# Reading a peroxiredoxin surface with a nanobody

The target is a thioredoxin-dependent peroxiredoxin, a type of enzyme that reduces peroxides.

Target sequence: MKSAPAFSLKNQDSKMVSLSDYDGQWLLLYFYPKDDTPGCTKEACNFRDWKEYLAEKGLEVVGISKDSPQSHSKFAQKHKLNFTLLSDPDAVVIKAYEAYGEKKMFGKTYLGIKRNSYLIDPKGQIVKSYLNVNPSKHISEITKDFENFIQN

Starting nanobody: QVQLVESGGGSVQAGGSLRLSCAASGNTSSLYEIGWFRQGPGKEREGVASITGDGSKAYYTDSVKGRFTISQDNAKNTIYLQMNSLKPEDTAMYFCAGIKTPLPDADYPGDFYYWGRGTQVTVSS

Predicted starting complex, target first:
Amino acid sequence: MKSAPAFSLKNQDSKMVSLSDYDGQWLLLYFYPKDDTPGCTKEACNFRDWKEYLAEKGLEVVGISKDSPQSHSKFAQKHKLNFTLLSDPDAVVIKAYEAYGEKKMFGKTYLGIKRNSYLIDPKGQIVKSYLNVNPSKHISEITKDFENFIQN
Amino acid sequence: QVQLVESGGGSVQAGGSLRLSCAASGNTSSLYEIGWFRQGPGKEREGVASITGDGSKAYYTDSVKGRFTISQDNAKNTIYLQMNSLKPEDTAMYFCAGIKTPLPDADYPGDFYYWGRGTQVTVSS
Repeated sequence: MKSAPAFSLKNQDSKMVSLSDYDGQWLLLYFYPKDDTPGCTKEACNFRDWKEYLAEKGLEVVGISKDSPQSHSKFAQKHKLNFTLLSDPDAVVIKAYEAYGEKKMFGKTYLGIKRNSYLIDPKGQIVKSYLNVNPSKHISEITKDFENFIQN
Repeated sequence: QVQLVESGGGSVQAGGSLRLSCAASGNTSSLYEIGWFRQGPGKEREGVASITGDGSKAYYTDSVKGRFTISQDNAKNTIYLQMNSLKPEDTAMYFCAGIKTPLPDADYPGDFYYWGRGTQVTVSS
């Protein structure tokens, strides 16, 4: 297990949110490339649709990208997102979680935000990392794993 | 707003050739990059080749380099995929797709905005 890197970032209402605000809470922290792209929208909408179930089980969800607080506000309003989105415009937190690096498509290598998620326990420890997730499959993966963690 | 229509699929013997076409219509100037994807039986959809909107650069996945060539005809708003030396492993549904943003924002095939319906390529051994 590894201590989760600290953060203090603005949410979609331009209010500061820190990792320590989740002390005593289970947290799923997920990183995504850009607001309002099809894959990122699919992922966010899946978390939206499962928000009540996850909250009942004691799991909070937070998303991070480089997009501005205003972009996050528009994204959340457009898709009725019901969880926190944080703005990391300089990719400092994204890099601290190792969610920035080489990606490849069509044989072309480029740098970008990796679609990673991190399950963080109430003591701020990363208990599981999900690397390069498939937006269509990620929610079922999370719900299964989290139920197993809280049973024990 | 942008329509993509593939054609040119079919059945060929290994070692044969096919030329796929992707006819683009609508506001095609909004596309940053146009590419070909394929999905084989039981496999995830994968990128095959792409060309920048201005036609200046073409990119290929390693398994098709030297065999496939992507090109465009700006007068006809058409993107071609010339597929030579075809192998049974190239058997797949081939899709033309367009993206409005630079590739760093794309994470996997589902992030492309515009998709054709696909054209089947079958390579028999």

The target site spanned the region from Pro33 to Cys40, a lysine-rich stretch from Lys103 to Arg115, and a patch from Asn134 to Lys137. The nanobody met it with its CDR loops, chiefly CDR3, and some framework residues. Numbering runs sequentially along each chain, without an antibody scheme.

Nothing was measured in a lab: both the structures and the effects of mutations were computed. Each candidate was built on the current lead and compared with it, beginning with the starting nanobody.

## 1. Positions 33, 104 and 106

The first candidate changed the nanobody's glutamate 33 to methionine, proline 104 to asparagine and alanine 106 to aspartate. Glu33 had formed a salt bridge with target Lys108. Pro104 had rested against target Tyr110, to which Ala106 made a backbone hydrogen bond.

Predicted affinity decreased sharply, and the lead stayed. No reliable pose emerged, so the loss could not be traced to any one mutation.

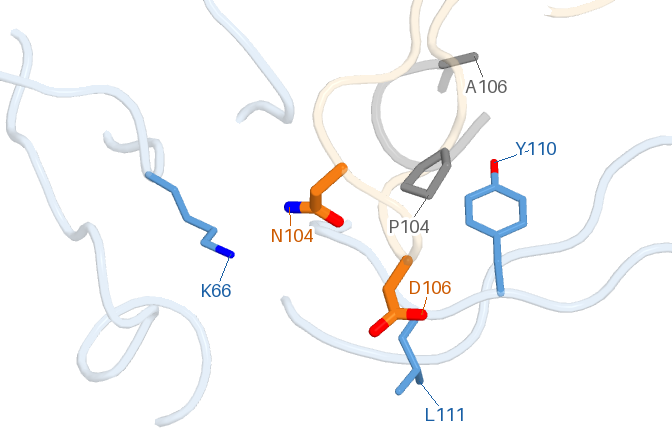
Alanine 106 to aspartate and proline 104 to asparagine, overlaid on the earlier pose near target Tyr110 and Leu111, with old side chains gray, new ones orange and target residues blue. Dashes in these pictures mark polar contacts in a single prediction; the text goes by what most predictions agree on, which may be fewer bonds.

## 2. Positions 59, 107 and 108

This candidate took tyrosine 59 to glutamine, aspartate 107 to isoleucine and tyrosine 108 to threonine. Tyr59 had lain against target Phe106 and Lys108, Asp107 had paired with target Lys103 and Arg115, and Tyr108 had touched target Gly39 and Pro135.

The set was predicted to be very damaging and was dropped. The model could not place it with confidence. Removing an acid from between positive side chains was a plausible cost, though not tested alone.

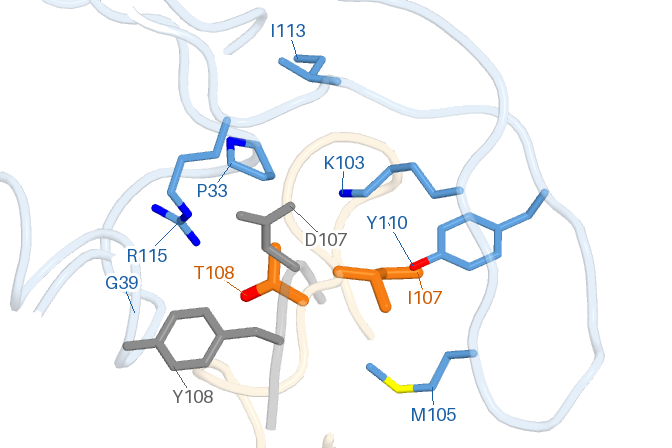
Aspartate 107 to isoleucine and tyrosine 108 to threonine, overlaid on the earlier pose near target Gly39, Lys103 and Arg115.

## 3. Positions 104, 106 and 108

Next came proline 104 to serine, alanine 106 to isoleucine and tyrosine 108 to isoleucine. The first two residues had contacted target Tyr110, and the third target Gly39 and Pro135.

Predicted affinity increased, making this the current lead. Ser104 only grazed the target, Ile106 made backbone hydrogen bonds to target Lys103 and Tyr110, and Ile108 stayed against Pro135. The nanobody's Asp111 gained a hydrogen bond to target Thr37, while its Glu44 and Asp62 lost salt bridges. The loop may have seated better, but no single mutation could take the credit.

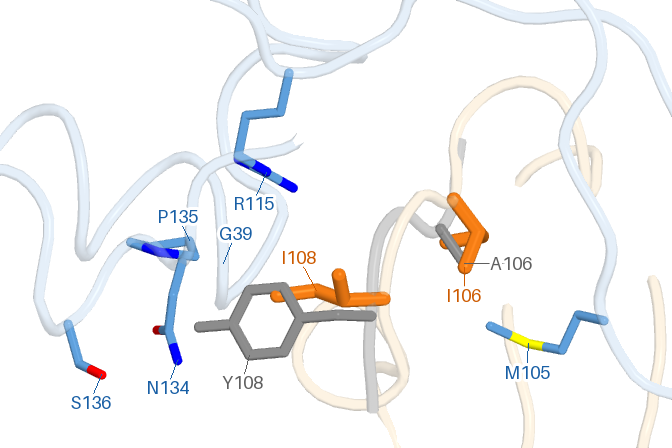
Tyrosine 108 to isoleucine and alanine 106 to isoleucine, with target Met105, Arg115 and Pro135.

## 4. Position 103

The nanobody's leucine 103, which had nestled against target Lys108 and Tyr110, was changed to valine.

By the model, this candidate was less likely to bind, and leucine stayed. Val103 still touched Tyr110 but no longer Lys108, and the nanobody's Asp105 lost a salt bridge to target Lys34. Valine is a carbon shorter and probably lacked the reach to cover this surface.

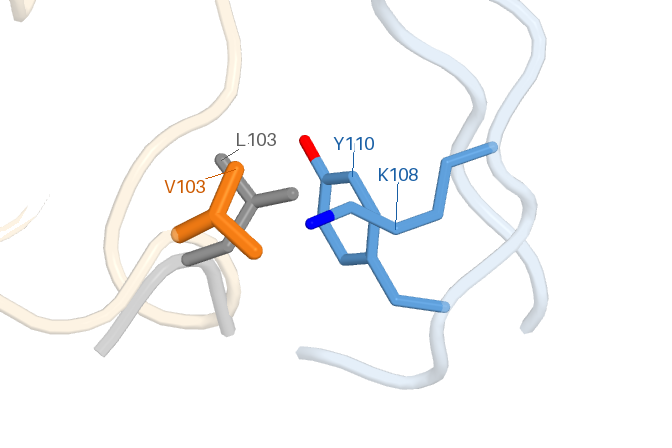
Leucine 103 to valine beside target Lys108 and Tyr110.

## 5. Positions 105 and 107

Here aspartate 105 went to tryptophan and aspartate 107 to methionine. Asp105 had formed a salt bridge with target Lys34, and Asp107 with target Lys103 and Arg115.

The pair was predicted to be severely harmful and was discarded, with no dependable pose to inspect. Hydrophobic side chains cannot balance positive charges, which may explain the result.

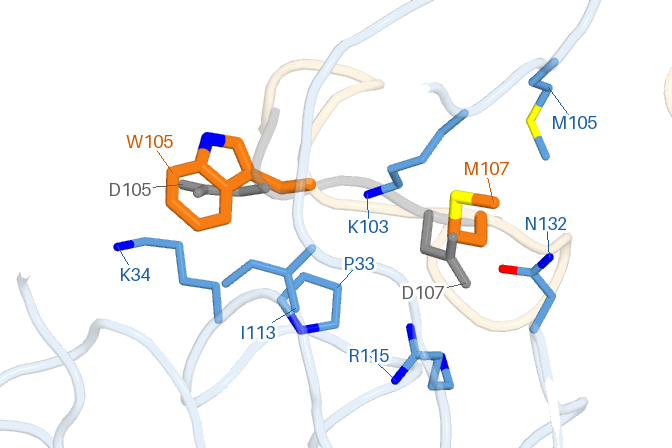
Aspartate 107 to methionine and aspartate 105 to tryptophan, with target Lys34, Lys103 and Arg115.

## 6. Position 99

This candidate changed isoleucine 99 to threonine, at a CDR3 position that had no consistent contact with the target.

The mutation was predicted to be helpful, and the candidate became the current lead. Thr99 did not engage the target either, and the nanobody's Asp105 lost its salt bridge to target Lys34. The contacts did not explain the gain, though an effect on loop shape was possible.

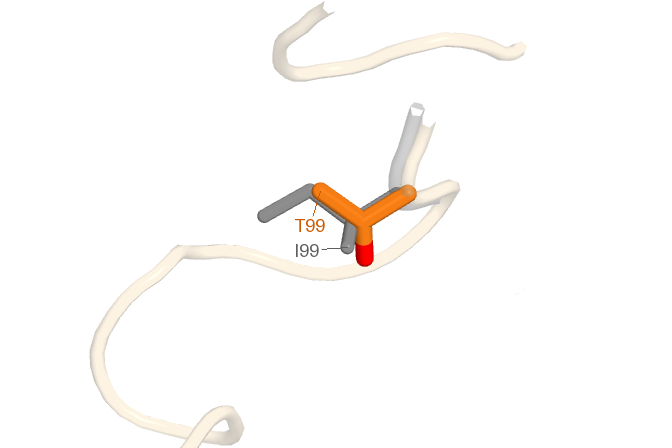
Isoleucine 99 to threonine, with no target residue close enough to draw.

## 7. Position 105

Aspartate 105, which now simply leaned on target Lys34, was changed to glutamate.

Predicted affinity decreased, so aspartate remained. Glu105 did form a salt bridge with Lys34, but the nanobody's Leu103 traded contact with target Lys108 for Phe106. The longer acid may have nudged the loop, and the added charge pair did not mean a better interface.

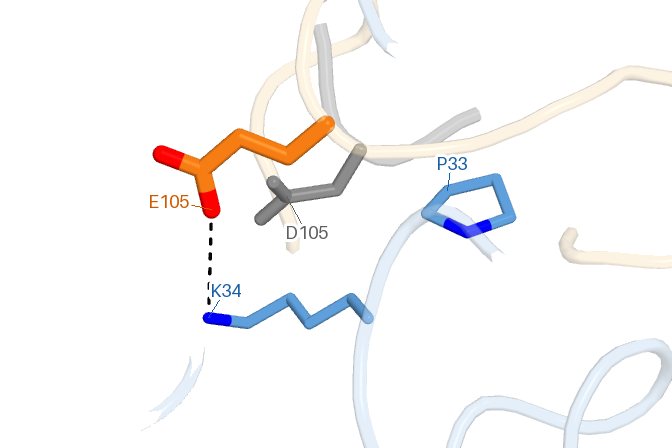
Aspartate 105 to glutamate beside target Pro33 and Lys34.

## 8. Positions 106 and 108

Isoleucine 106 to alanine and isoleucine 108 to tyrosine restored two starting residues. Ile106 had touched target Met105 and made backbone hydrogen bonds to target Lys103 and Tyr110. Ile108 had sat against target Pro135.

This candidate was far less likely to bind, by the model, and yielded no trustworthy pose. Both isoleucines stayed. At least one seemed important to this loop, perhaps for its compact hydrophobic packing.

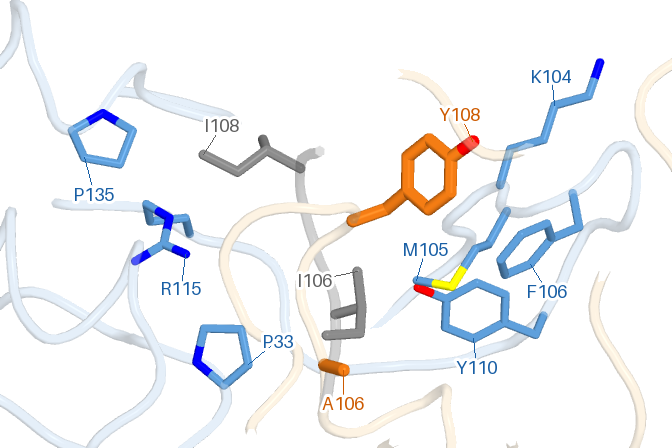
Isoleucine 106 to alanine and isoleucine 108 to tyrosine, with target Met105, Tyr110 and Pro135.

## 9. Position 110

The nanobody's glycine 110 was changed to aspartate. Its backbone had hydrogen-bonded to that of target Gly39.

The mutation was predicted to be damaging and was not kept. Asp110 preserved the backbone bond and added a salt bridge to target Lys42, so the contacts alone did not account for the decline. A new acid next to the nanobody's own Asp111 may have cost more than it returned.

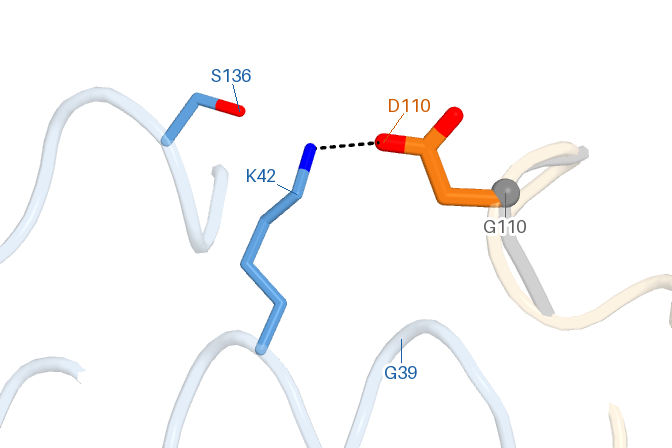
Glycine 110 to aspartate, with target Gly39, Lys42 and Ser136.

## 10. Positions 59 and 111

Tyrosine 59 to glutamine was paired with aspartate 111 to leucine. Tyr59 had rested on target Lys108. Asp111 had hydrogen-bonded to the backbone of target Gly39 and formed a salt bridge with target Arg115.

Predicted affinity decreased steeply, leaving the lead unchanged and the pose uncertain. Leucine can make neither of Asp111's polar interactions, though losing the tyrosine may also have contributed.

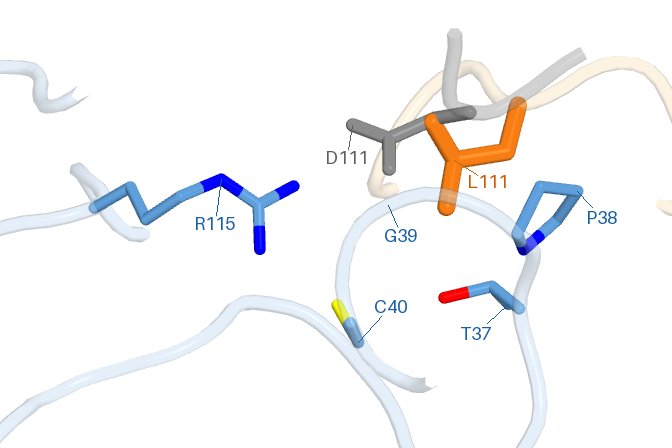
Aspartate 111 to leucine, with target Thr37, Gly39, Cys40 and Arg115.

## 11. Positions 100 and 108

This candidate combined lysine 100 to isoleucine with isoleucine 108 to tyrosine. Lys100 had made no lasting target contact, while Ile108 had touched target Pro135.

The combination was predicted to be highly damaging and was set aside without a credible pose. It shared Tyr108 with candidate 8, suggesting that the large ring fitted this version of the loop poorly, although both candidates carried another mutation.

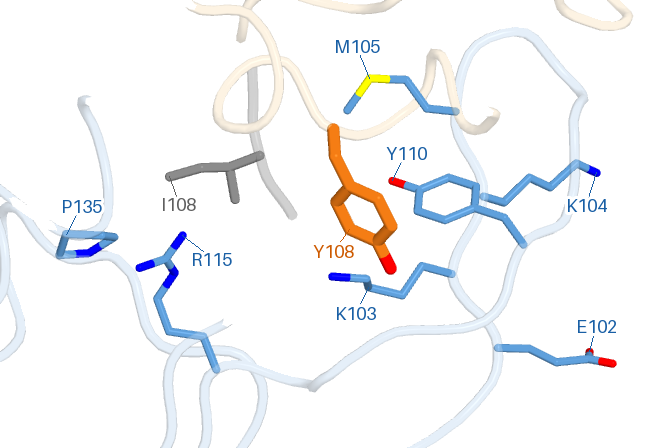
Isoleucine 108 to tyrosine, overlaid on the earlier pose near target Met105, Arg115 and Pro135.

## 12. Position 105

Aspartate 105, still lying against target Lys34, was changed to serine.

The model judged the candidate less likely to bind, and the lead held. The nanobody adopted a different pose, with Ser105 just brushing target Asn134. Together with the glutamate result, this suggested that both the length and the charge of aspartate suited the position.

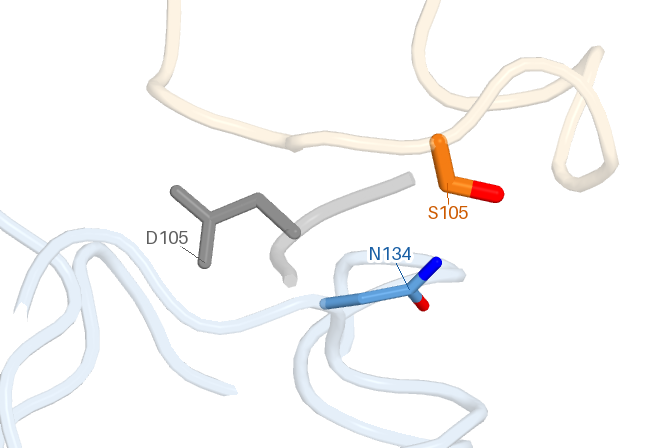
Aspartate 105 to serine near target Asn134, with the old binder laid onto the new pose.

## 13. Positions 59, 105 and 110

The mutations were tyrosine 59 to phenylalanine, aspartate 105 to lysine and glycine 110 to threonine. The old residues had contacted target Lys108, Lys34 and the Gly39 backbone, respectively.

Together they were predicted to be very harmful, and none was retained. No convincing pose was found. A lysine facing target Lys34 could have been repelled, but the other mutations could not be ruled out.

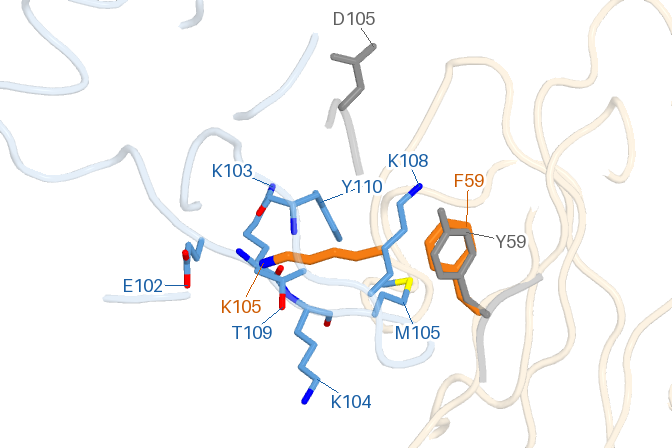
Aspartate 105 to lysine and tyrosine 59 to phenylalanine, overlaid on the earlier pose near target Lys103, Lys108 and Tyr110.

## 14. Positions 110 and 113

Glycine 110 to phenylalanine came with tyrosine 113 to aspartate. Gly110 had made its backbone bond to target Gly39, and Tyr113 had covered target Thr37 and Pro38.

The pair was predicted to be advantageous, giving a new current lead. Phe110 kept the backbone bond and settled against target Asn134 and Pro135, while Asp113 still touched Pro38. The nanobody's Glu44 regained its salt bridge to target Lys137. Target Lys108 gained a hydrogen bond from Tyr59 but lost Glu33 and Leu103 as partners. An aromatic ring on proline is often favorable and may have helped, but neither mutation was tested alone.

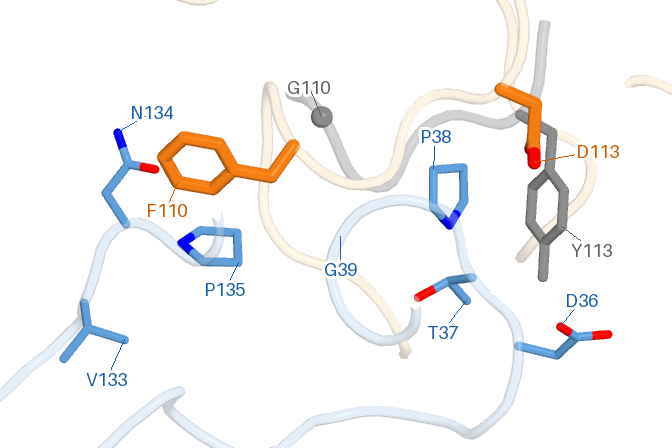
Glycine 110 to phenylalanine and tyrosine 113 to aspartate, with target Pro38, Gly39, Asn134 and Pro135.

## 15. Positions 59, 108 and 110

This candidate changed tyrosine 59 to proline, isoleucine 108 to leucine and phenylalanine 110 to methionine. Tyr59 had contacted target Phe106 and Lys108, Ile108 now sat on target Met105 and Phe106, and Phe110 had met target Gly39, Asn134 and Pro135.

Predicted affinity decreased greatly, and the lead stood. The pose shifted: Pro59 and Met110 had no persistent target contact, Leu108 only skimmed Met105, and the framework salt bridges from Glu44 and Asp62 disappeared. Altering several packing residues at once probably loosened the whole fit.

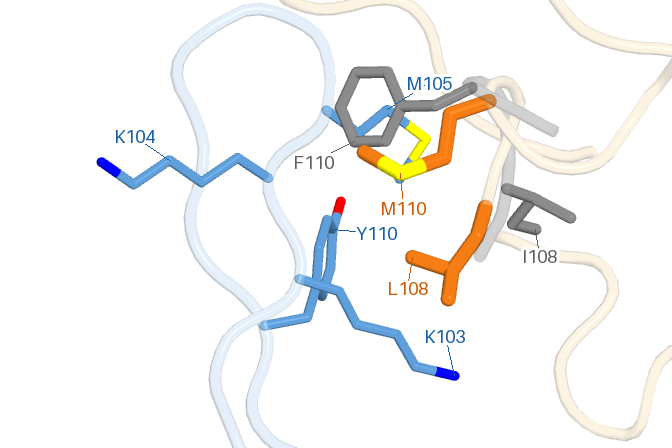
Phenylalanine 110 to methionine and isoleucine 108 to leucine near target Met105 and Tyr110, with the old binder laid onto the new pose.

## What this target wants

Candidate 14 was the best overall, with a confidently modelled interface and predicted affinity far above the start. It carried forward Thr99, Ser104, Ile106, Ile108, Phe110 and Asp113.

Final nanobody: QVQLVESGGGSVQAGGSLRLSCAASGNTSSLYEIGWFRQGPGKEREGVASITGDGSKAYYTDSVKGRFTISQDNAKNTIYLQMNSLKPEDTAMYFCAGTKTPLSDIDIPFDFDYWGRGTQVTVSS

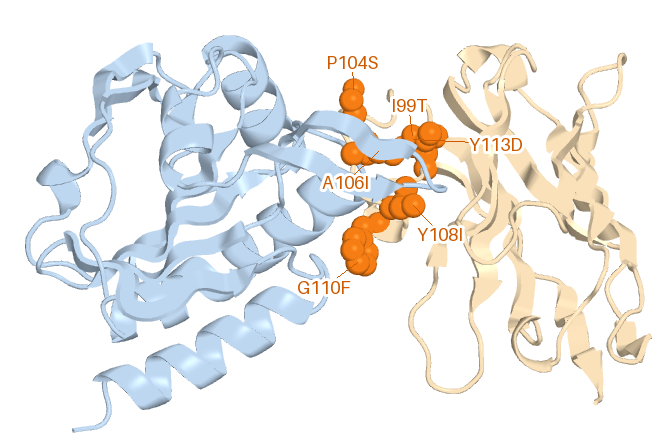
The final complex, with the target pale blue, the nanobody pale orange and side chains that differ from the start as orange spheres.

The predictions favored short acids facing the target's positive charges: Asp107 at Lys103 and Arg115, Asp111 at Arg115 and the Thr37 to Cys40 segment, and Asp105 beside Lys34. Framework Glu44 and Asp62 paired with target Lys137 and Lys104.

They also favored hydrophobic cover around target Phe106, supplied by the nanobody's Phe37, Tyr59, Leu103, Ile108 and Phe112, with Phe110 on target Pro135. Backbone hydrogen bonds from nanobody positions 60, 106 and 110 completed the fit. Away from the contacts, threonine was preferred to isoleucine at 99.

Single mutations argued against shortening Leu103, swapping Asp105 for glutamate or serine, and placing aspartate at 110. Combined mutations argued, less directly, against hydrophobic replacements for Asp107 or Asp111, replacing Tyr59, and returning tyrosine to 108. In these predictions, an extra salt bridge was not enough to make a better design.